Q: The target is the DUF4911 domain-containing protein from Thermincola: MGRRYKGKFCNRIQPDMLGTGEVYYEVRVDTDKINFFTKILEAHERLAFVVQVDPARGTLGMLSTKSQEHELMQVLQSLPLKIEIL

The starting antibody Fv, each chain numbered sequentially, is: VH: QVQLLESGGKLVKPGGSLRLSCAASGFTFSVRSMIWIRQAPGKGLEWISYIKRSGGSEIYADSLMGRFTISRDNAKNSLYLQMNSLRTEDTAVYYCARPNLLILVNNGIFEYIPHWGQGTLVTVSS VL: DIVMTQSPLSLPVTPGEPASISCRSSQSNLNSNGHNNFEWYLQKPGQSPQLLIYLASDRASGVPDRFSGSGSGTDFTLKISRVEAEDAGVYYCMQGQNNTFTFGGGTKVEIK

Predicted structure:
Amino acid sequence: MGRRYKGKFCNRIQPDMLGTGEVYYEVRVDTDKINFFTKILEAHERLAFVVQVDPARGTLGMLSTKSQEHELMQVLQSLPLKIEIL
Amino acid sequence: QVQLLESGGKLVKPGGSLRLSCAASGFTFSVRSMIWIRQAPGKGLEWISYIKRSGGSEIYADSLMGRFTISRDNAKNSLYLQMNSLRTEDTAVYYCARPNLLILVNNGIFEYIPHWGQGTLVTVSS
Amino acid sequence: DIVMTQSPLSLPVTPGEPASISCRSSQSNLNSNGHNNFEWYLQKPGQSPQLLIYLASDRASGVPDRFSGSGSGTDFTLKISRVEAEDAGVYYCMQGQNNTFTFGGGTKVEIK
């Protein structure tokens, strides 16, 4: 795949920008939990790259792969957070 | 932004068959479950079928199992509903819908439905 | 089979007045994690349904705070504190379970 997202760089991730096997999730948590959630995802950067963080709305993007979906969802289910996959 | 567009609704005779399609865009279709819901004229909403992201494990409303088949083509970002042995009571607007996931600690995963297509009308009449 | 019973079936309301819609489920929708898998939807005339409330009491994005949901287990209520003209339509309760969904029969809210 020629172009990949750099999480610090791109705030306009669209489905047509994804390479083979890449997936994008928009996620929402409570606004007072967004920093905690972001730090947890950073500790799991093998599973997901965090992009487009909006602390005021409690939203962020996760760039991951199809092959990692199961493991990523297991991590999310383990967290003491209400997490919405939008 | 999530967009869902149903097509294929038309007039068919009882006993006939029809395939509905739903074109999806604005999200990674291949990792999202999809739903068909229908509404007979002047009546309420009725869930029909559910399909997981990869296909397989399709679930149908009990009264409709065996006559309808949900399927998907992830390469085409498309959801389908094959309707066979149609009856007049199948006359309805058919909606394509995509749930959001709500993940809660203790392995609670719930679904809610913020994304609906505009619907396509199927009329089954002699 | 889960049966969702809404009342009233029709609710004429004067603009600016409150409205209340009830929904009773034949089976509890309170799951093992303590949350109600219960939702309210509005279908305005000529439109597709739209989500108003999920988890019994959480407003969906963009839903005004005049809408509030309450209840637990089998009995749920949607309240509109001051009805506006754009609130006209049919309100449906919904209970999800194991990737299936059951809707109530609907309550038609009419503006007098």

A: All structures and binding effects here are predicted by computation, not measured in a laboratory.

Q: What do heavy F27L and L101N do to binding?

A: Decline, as predicted. Heavy L27 gains packing on target P15 and Y24, and heavy N101 keeps leucine's backbone hydrogen bond and packing with target I85. However, heavy T28 leaves target V23, heavy S30 loses its bond to target K66, and light Y54 stops packing against target E84. The starting design remains the baseline.

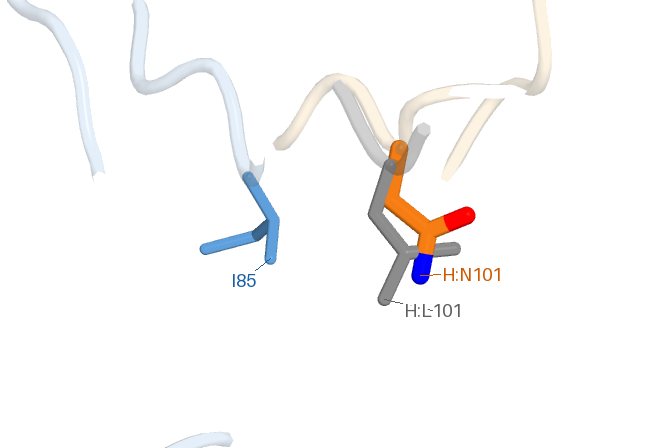
Heavy L101N beside target I85, with the old side chain gray, the new one orange and the target blue. Only one of the repeated predictions is pictured each time, with dashes for its possible hydrogen bonds; a bond that most other predictions lack is treated as absent in the text.

Q: Any binding benefit from heavy V31S and L104D?

A: Yes, a predicted benefit, and this design becomes the baseline. In CDR-H1, valine rests against target V23, whereas serine meets target Y25 and hydrogen-bonds to E69. Heavy S30 adds a backbone bond to target K66. These gains may outweigh heavy D104 giving up leucine's contact with target K82 and heavy R53 losing its salt bridge to target E69, though neither swap is tested alone.

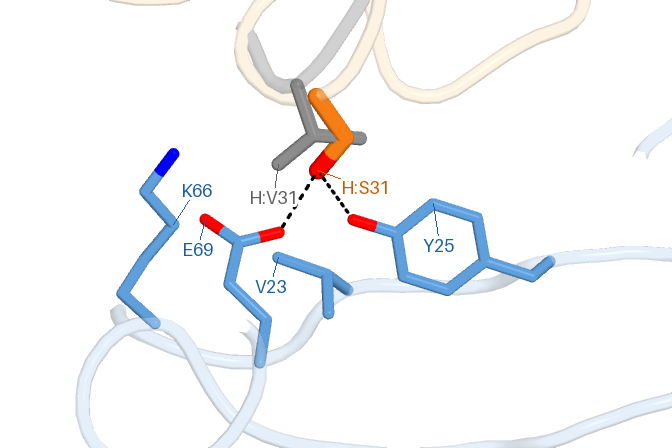
Heavy V31S with target V23, Y25, K66 and E69.

Q: Would heavy R53E and N100G be worth keeping?

A: No, predicted binding declines. Heavy position 53, in CDR-H2, only grazes the target either way. In CDR-H3, glycine removes a side chain that lies against target I85 and L86, plausibly loosening the hold on the target's C-terminus.

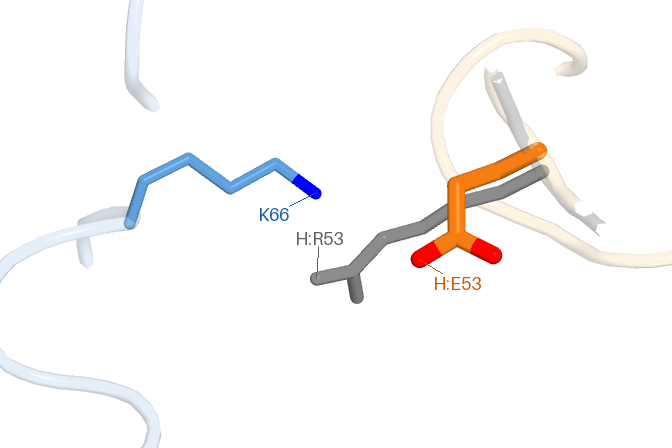
Heavy R53E near target K66, with the old binder overlaid on the new pose.

Q: Do heavy R32S and N100G undermine what the baseline does well?

A: Yes, severely, and no reliable bound arrangement is predicted. In the baseline, heavy R32 hydrogen-bonds to the backbone of target I85 and L86, while heavy N100 packs against both. Shortening the two together probably strips away too much support there.

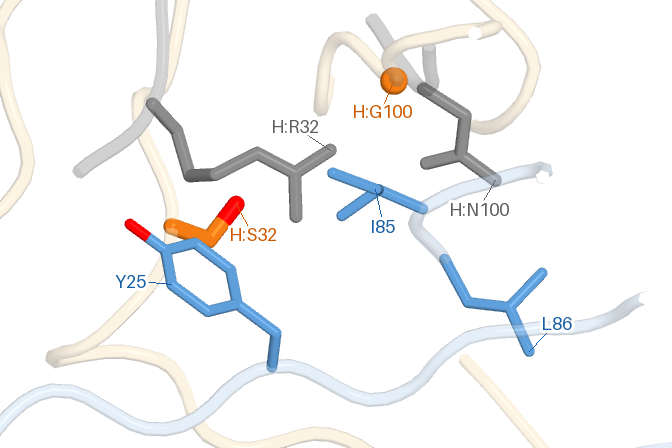
Heavy R32S and N100G with target Y25, I85 and L86.

Q: What verdict sums up heavy S30G with N100G?

A: Decline, in the prediction. Heavy G30 loses serine's hydrogen bonds to target K66, and heavy G100 only brushes target I85. Every design containing heavy N100G does worse, though always with a second swap.

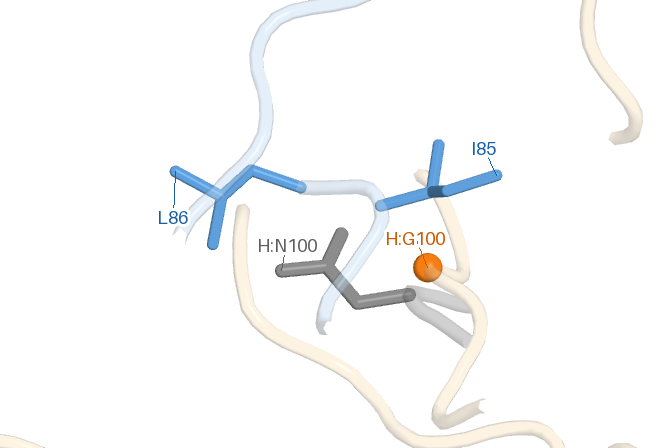
Heavy N100G with target I85 and L86.

Q: Does binding gain anything from light N31S and N36D?

A: No predicted benefit, no harm. These CDR-L1 positions make no lasting target contact before or after, which probably explains their tolerance. The baseline stays.

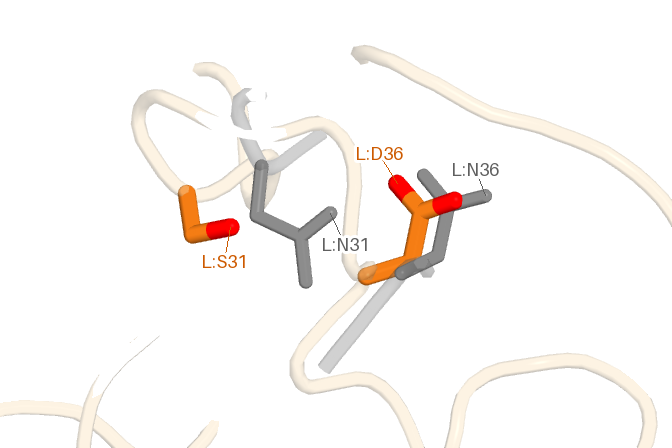
Light N31S and N36D, with no target residue close enough to draw.

Q: If heavy N100Y and L101F were adopted, would they be worth keeping?

A: No, predicted binding declines sharply, and the antibody cannot be placed with confidence. In the baseline, both positions pack against target I85, and heavy L101 pairs with its backbone. Two aromatic rings may be too bulky for such a close approach.

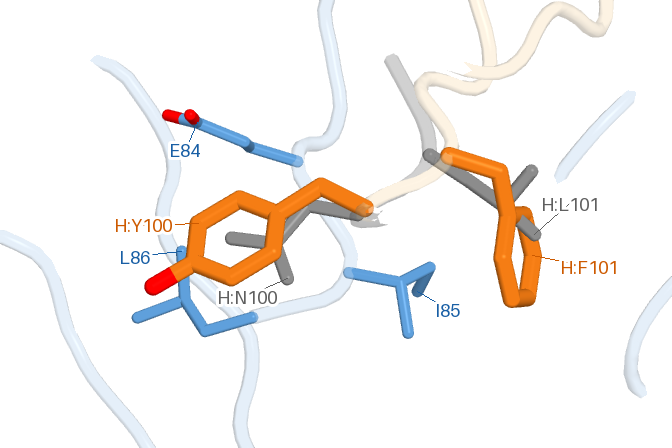
Heavy N100Y and L101F with target E84, I85 and L86.

Q: Do heavy S31L and light Y54T undercut the baseline?

A: Yes, they are predicted to undercut it. Heavy L31 sits against target V23 instead of Y25 and has no hydroxyl to offer target E69. In the framework, the shorter light T54 loses tyrosine's hydrogen bonds to target R28 and E84, along with its packing. Either loss could matter.

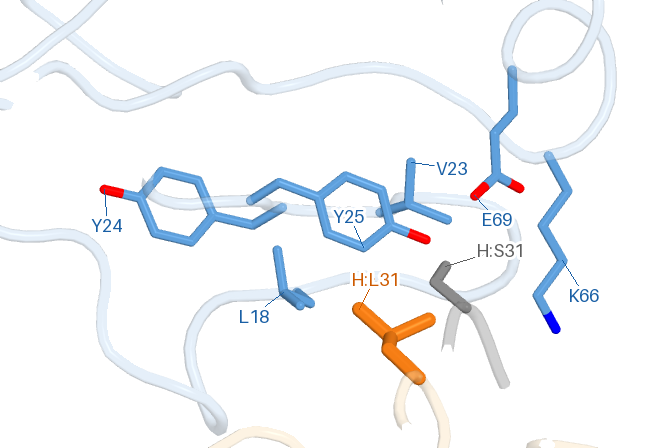
Heavy S31L with target V23, Y25, K66 and E69.

Q: What is the binding consequence of heavy R53W and I109G?

A: None, roughly, in the prediction. Tryptophan settles against target helix residues E69 and M73, which arginine only skims, while glycine gives up isoleucine's packing on target Q77. The gain and loss may cancel, and the baseline stays.

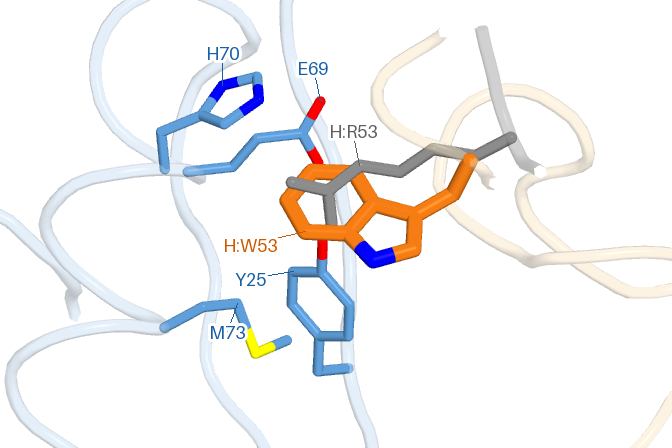
Heavy R53W with target Y25, E69, H70 and M73.

Q: Is there any benefit from heavy F27T and L102T?

A: None. They are a large predicted liability. Heavy position 27 stays marginal, but heavy T102 hardly reaches target K82 and E84, where leucine packs. Threonine may be too short to cover those side chains. Heavy T28 also loses target V23 and Y24.

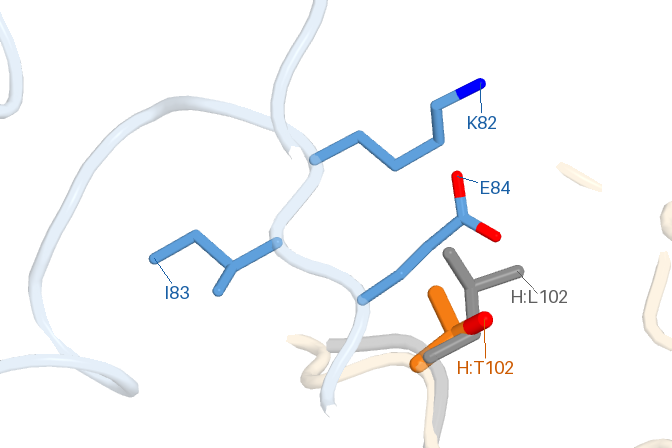
Heavy L102T with target K82, I83 and E84.

Q: Are heavy R98M and V105M worth adopting?

A: No, modelled binding falls steeply, and the antibody shifts on the target. Methionine cannot replace the hydrogen bond from heavy R98 to the backbone of target L86. Heavy M105 keeps valine's contacts with target L79 and P80 and adds S78, but heavy T28 and S30 lose contacts.

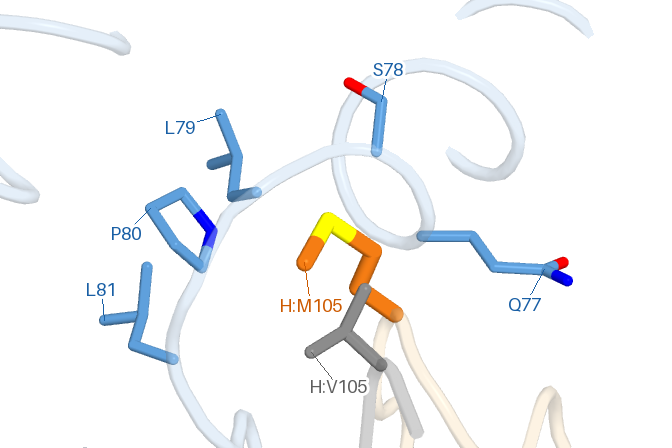
Heavy V105M with target Q77 through L81.

Q: Do heavy L102Q and I109M undermine the baseline's strengths?

A: Yes, predicted binding is far weaker. Heavy Q102 still lies against target K82 and E84, and heavy M109 against target Q77, so their own contacts don't explain the drop. Elsewhere, heavy N100 loses packing with target I85, and light Y54 its bond to target R28.

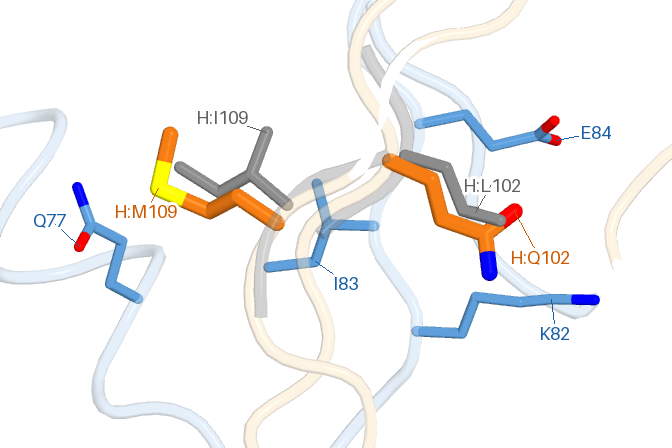
Heavy L102Q and I109M with target Q77, K82, I83 and E84.

Q: How would you sum up heavy S30F and S31R?

A: A steep predicted decline. Phenylalanine forfeits serine's hydrogen bonds to target K66. Arginine forms a salt bridge with target E69 but packs against V23 instead of Y25, and neighboring heavy T28 and R32 lose bonds to the target's backbone. This stretch of CDR-H1 seems to suit small residues.

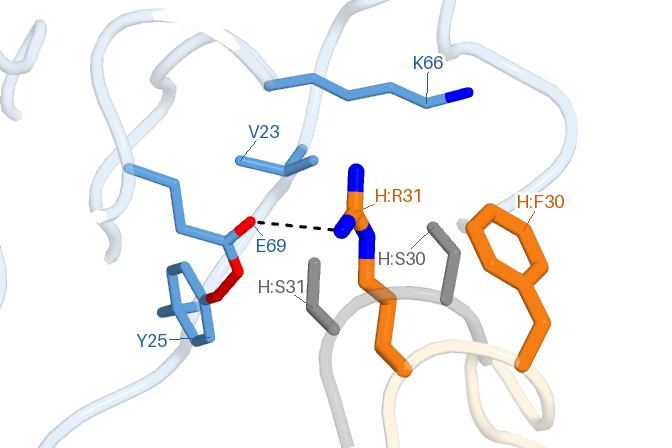
Heavy S30F and S31R with target V23, Y25, K66 and E69.

Q: Any gain from heavy F27Q and S30G?

A: None. The pair is a predicted liability. Where phenylalanine just grazes target P15, glutamine reaches target R12 and Y24 and bonds to the backbone of I13. But heavy G30 lets go of target K66, and heavy S31 loses its bond to target E69, which may cost more.

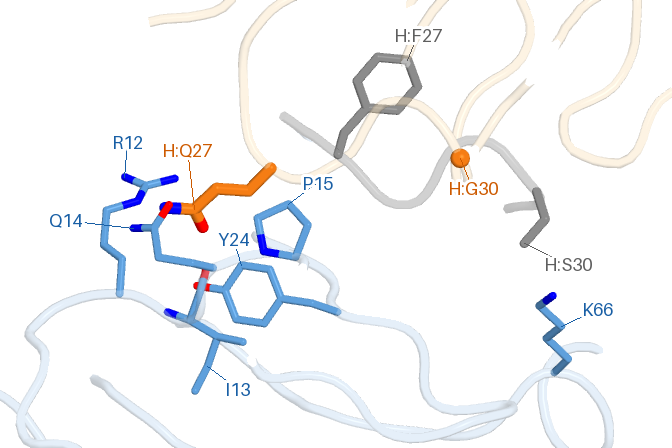
Heavy F27Q and S30G with target R12, I13, P15, Y24 and K66.

Q: Would heavy F27R and V105I merit keeping?

A: No, computed binding declines. Arginine gains contact with target Y24, but isoleucine, though larger than valine, only skims the target loop at L79 and P80 where valine packs. Heavy T28 and S30 also lose hydrogen bonds.

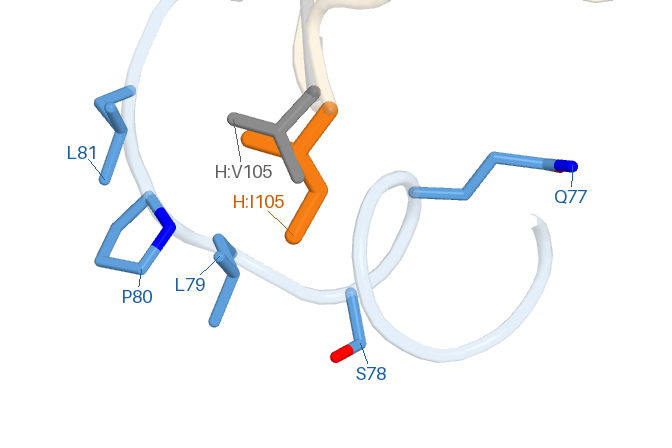
Heavy V105I with target Q77 through L81.

Q: Do heavy G26L and Y112F undermine the baseline?

A: Yes, greatly, according to the prediction. Heavy position 26 stays at the fringe, near target P15. Heavy F112 rests against target E84 but lacks the hydroxyl that bonds to it, and light Y54 loses its bonds to target R28 and E84. A new bond from heavy N100 to target E84 apparently cannot compensate.

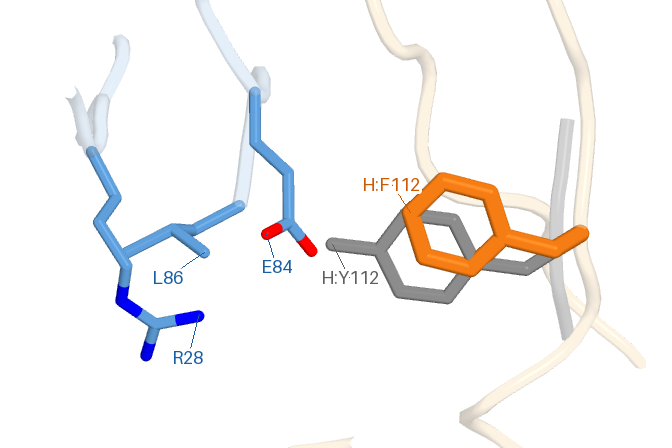
Heavy Y112F with target R28, E84 and L86.

Q: A verdict on the effect of heavy F27Y and Y112H?

A: Decline, as modelled. Histidine preserves the hydrogen bond to target E84 and adds packing, while heavy Y27 loses even the faint contact with target P15. The cost may lie in CDR-H1, where heavy T28 loses target V23 and Y24, and heavy S30 its backbone bond to target K66.

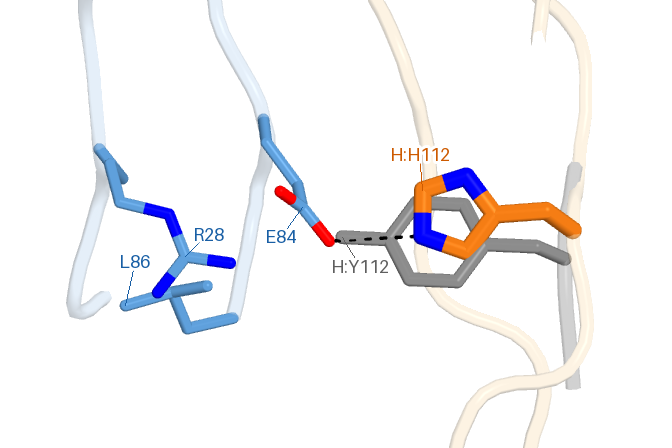
Heavy Y112H with target R28, E84 and L86.

Q: Any binding benefit from heavy L102Y and N107G?

A: Yes, a predicted benefit, making this the new baseline. Tyrosine keeps leucine's packing against target K82 and E84. Heavy G107 forms a backbone hydrogen bond to target Q77 where asparagine has no stable contact, perhaps because glycine lets the loop bend closer. Heavy I103 gains packing on target I83, and heavy V105 trades target L79 for L81. The two swaps' contributions can't be separated.

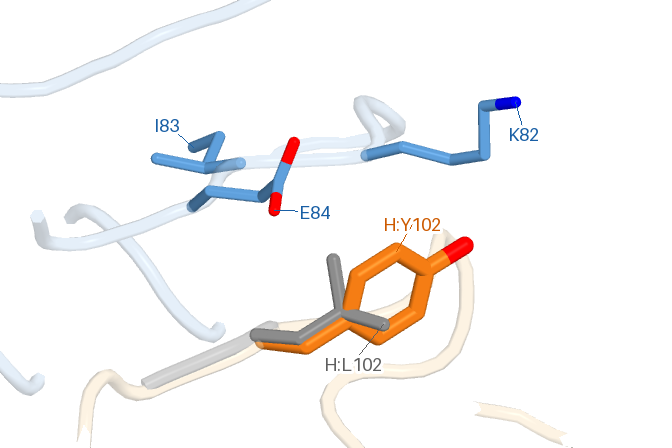
Heavy L102Y with target K82, I83 and E84.

Q: Which design is best overall?

A: The one carrying heavy V31S, L102Y, L104D and N107G, which has a confidently modelled interface and is predicted to bind better than the start: VH: QVQLLESGGKLVKPGGSLRLSCAASGFTFSSRSMIWIRQAPGKGLEWISYIKRSGGSEIYADSLMGRFTISRDNAKNSLYLQMNSLRTEDTAVYYCARPNLYIDVNGGIFEYIPHWGQGTLVTVSS VL: DIVMTQSPLSLPVTPGEPASISCRSSQSNLNSNGHNNFEWYLQKPGQSPQLLIYLASDRASGVPDRFSGSGSGTDFTLKISRVEAEDAGVYYCMQGQNNTFTFGGGTKVEIK

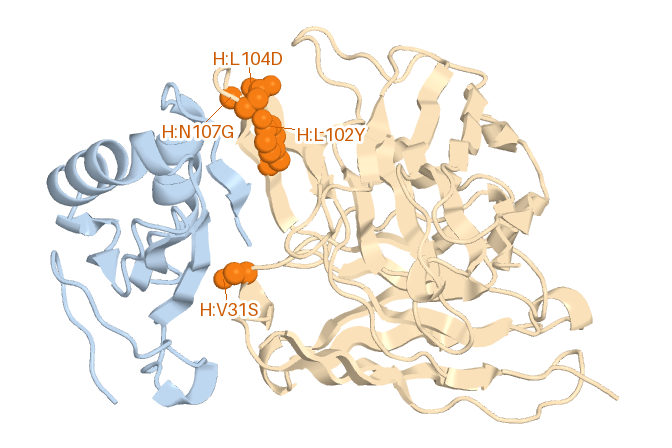
The final complex, with the target pale blue, the binder pale orange and side chains that differ from the start as orange spheres.

Q: What does this target want from a binder?

A: The predictions favor a CDR-H3 that runs along the target's last strand, with heavy L101 and I103 pairing with the backbone of target I85 and I83 and adding hydrophobic packing. Heavy R32, R98 and N100 hold the target's C-terminal end. Target E84 appears to want hydrogen-bond donors, supplied by heavy Y112 and light Y54. Leucine or tyrosine suits heavy 102, over target K82 and E84, with valine at heavy 105 against the target loop and glycine at heavy 107 beside target Q77. In CDR-H1, small polar serines at heavy 30 and 31 suit target K66 and E69.

Because the swaps come in pairs, single-position lessons are inferences. The predictions disfavor designs that replace heavy F27, put glycine at heavy 100, crowd heavy 100 and 101 with rings, use threonine or glutamine at heavy 102, or enlarge heavy 30 and 31. They generally favor preserving the existing hydrogen bonds over adding contacts at the rim.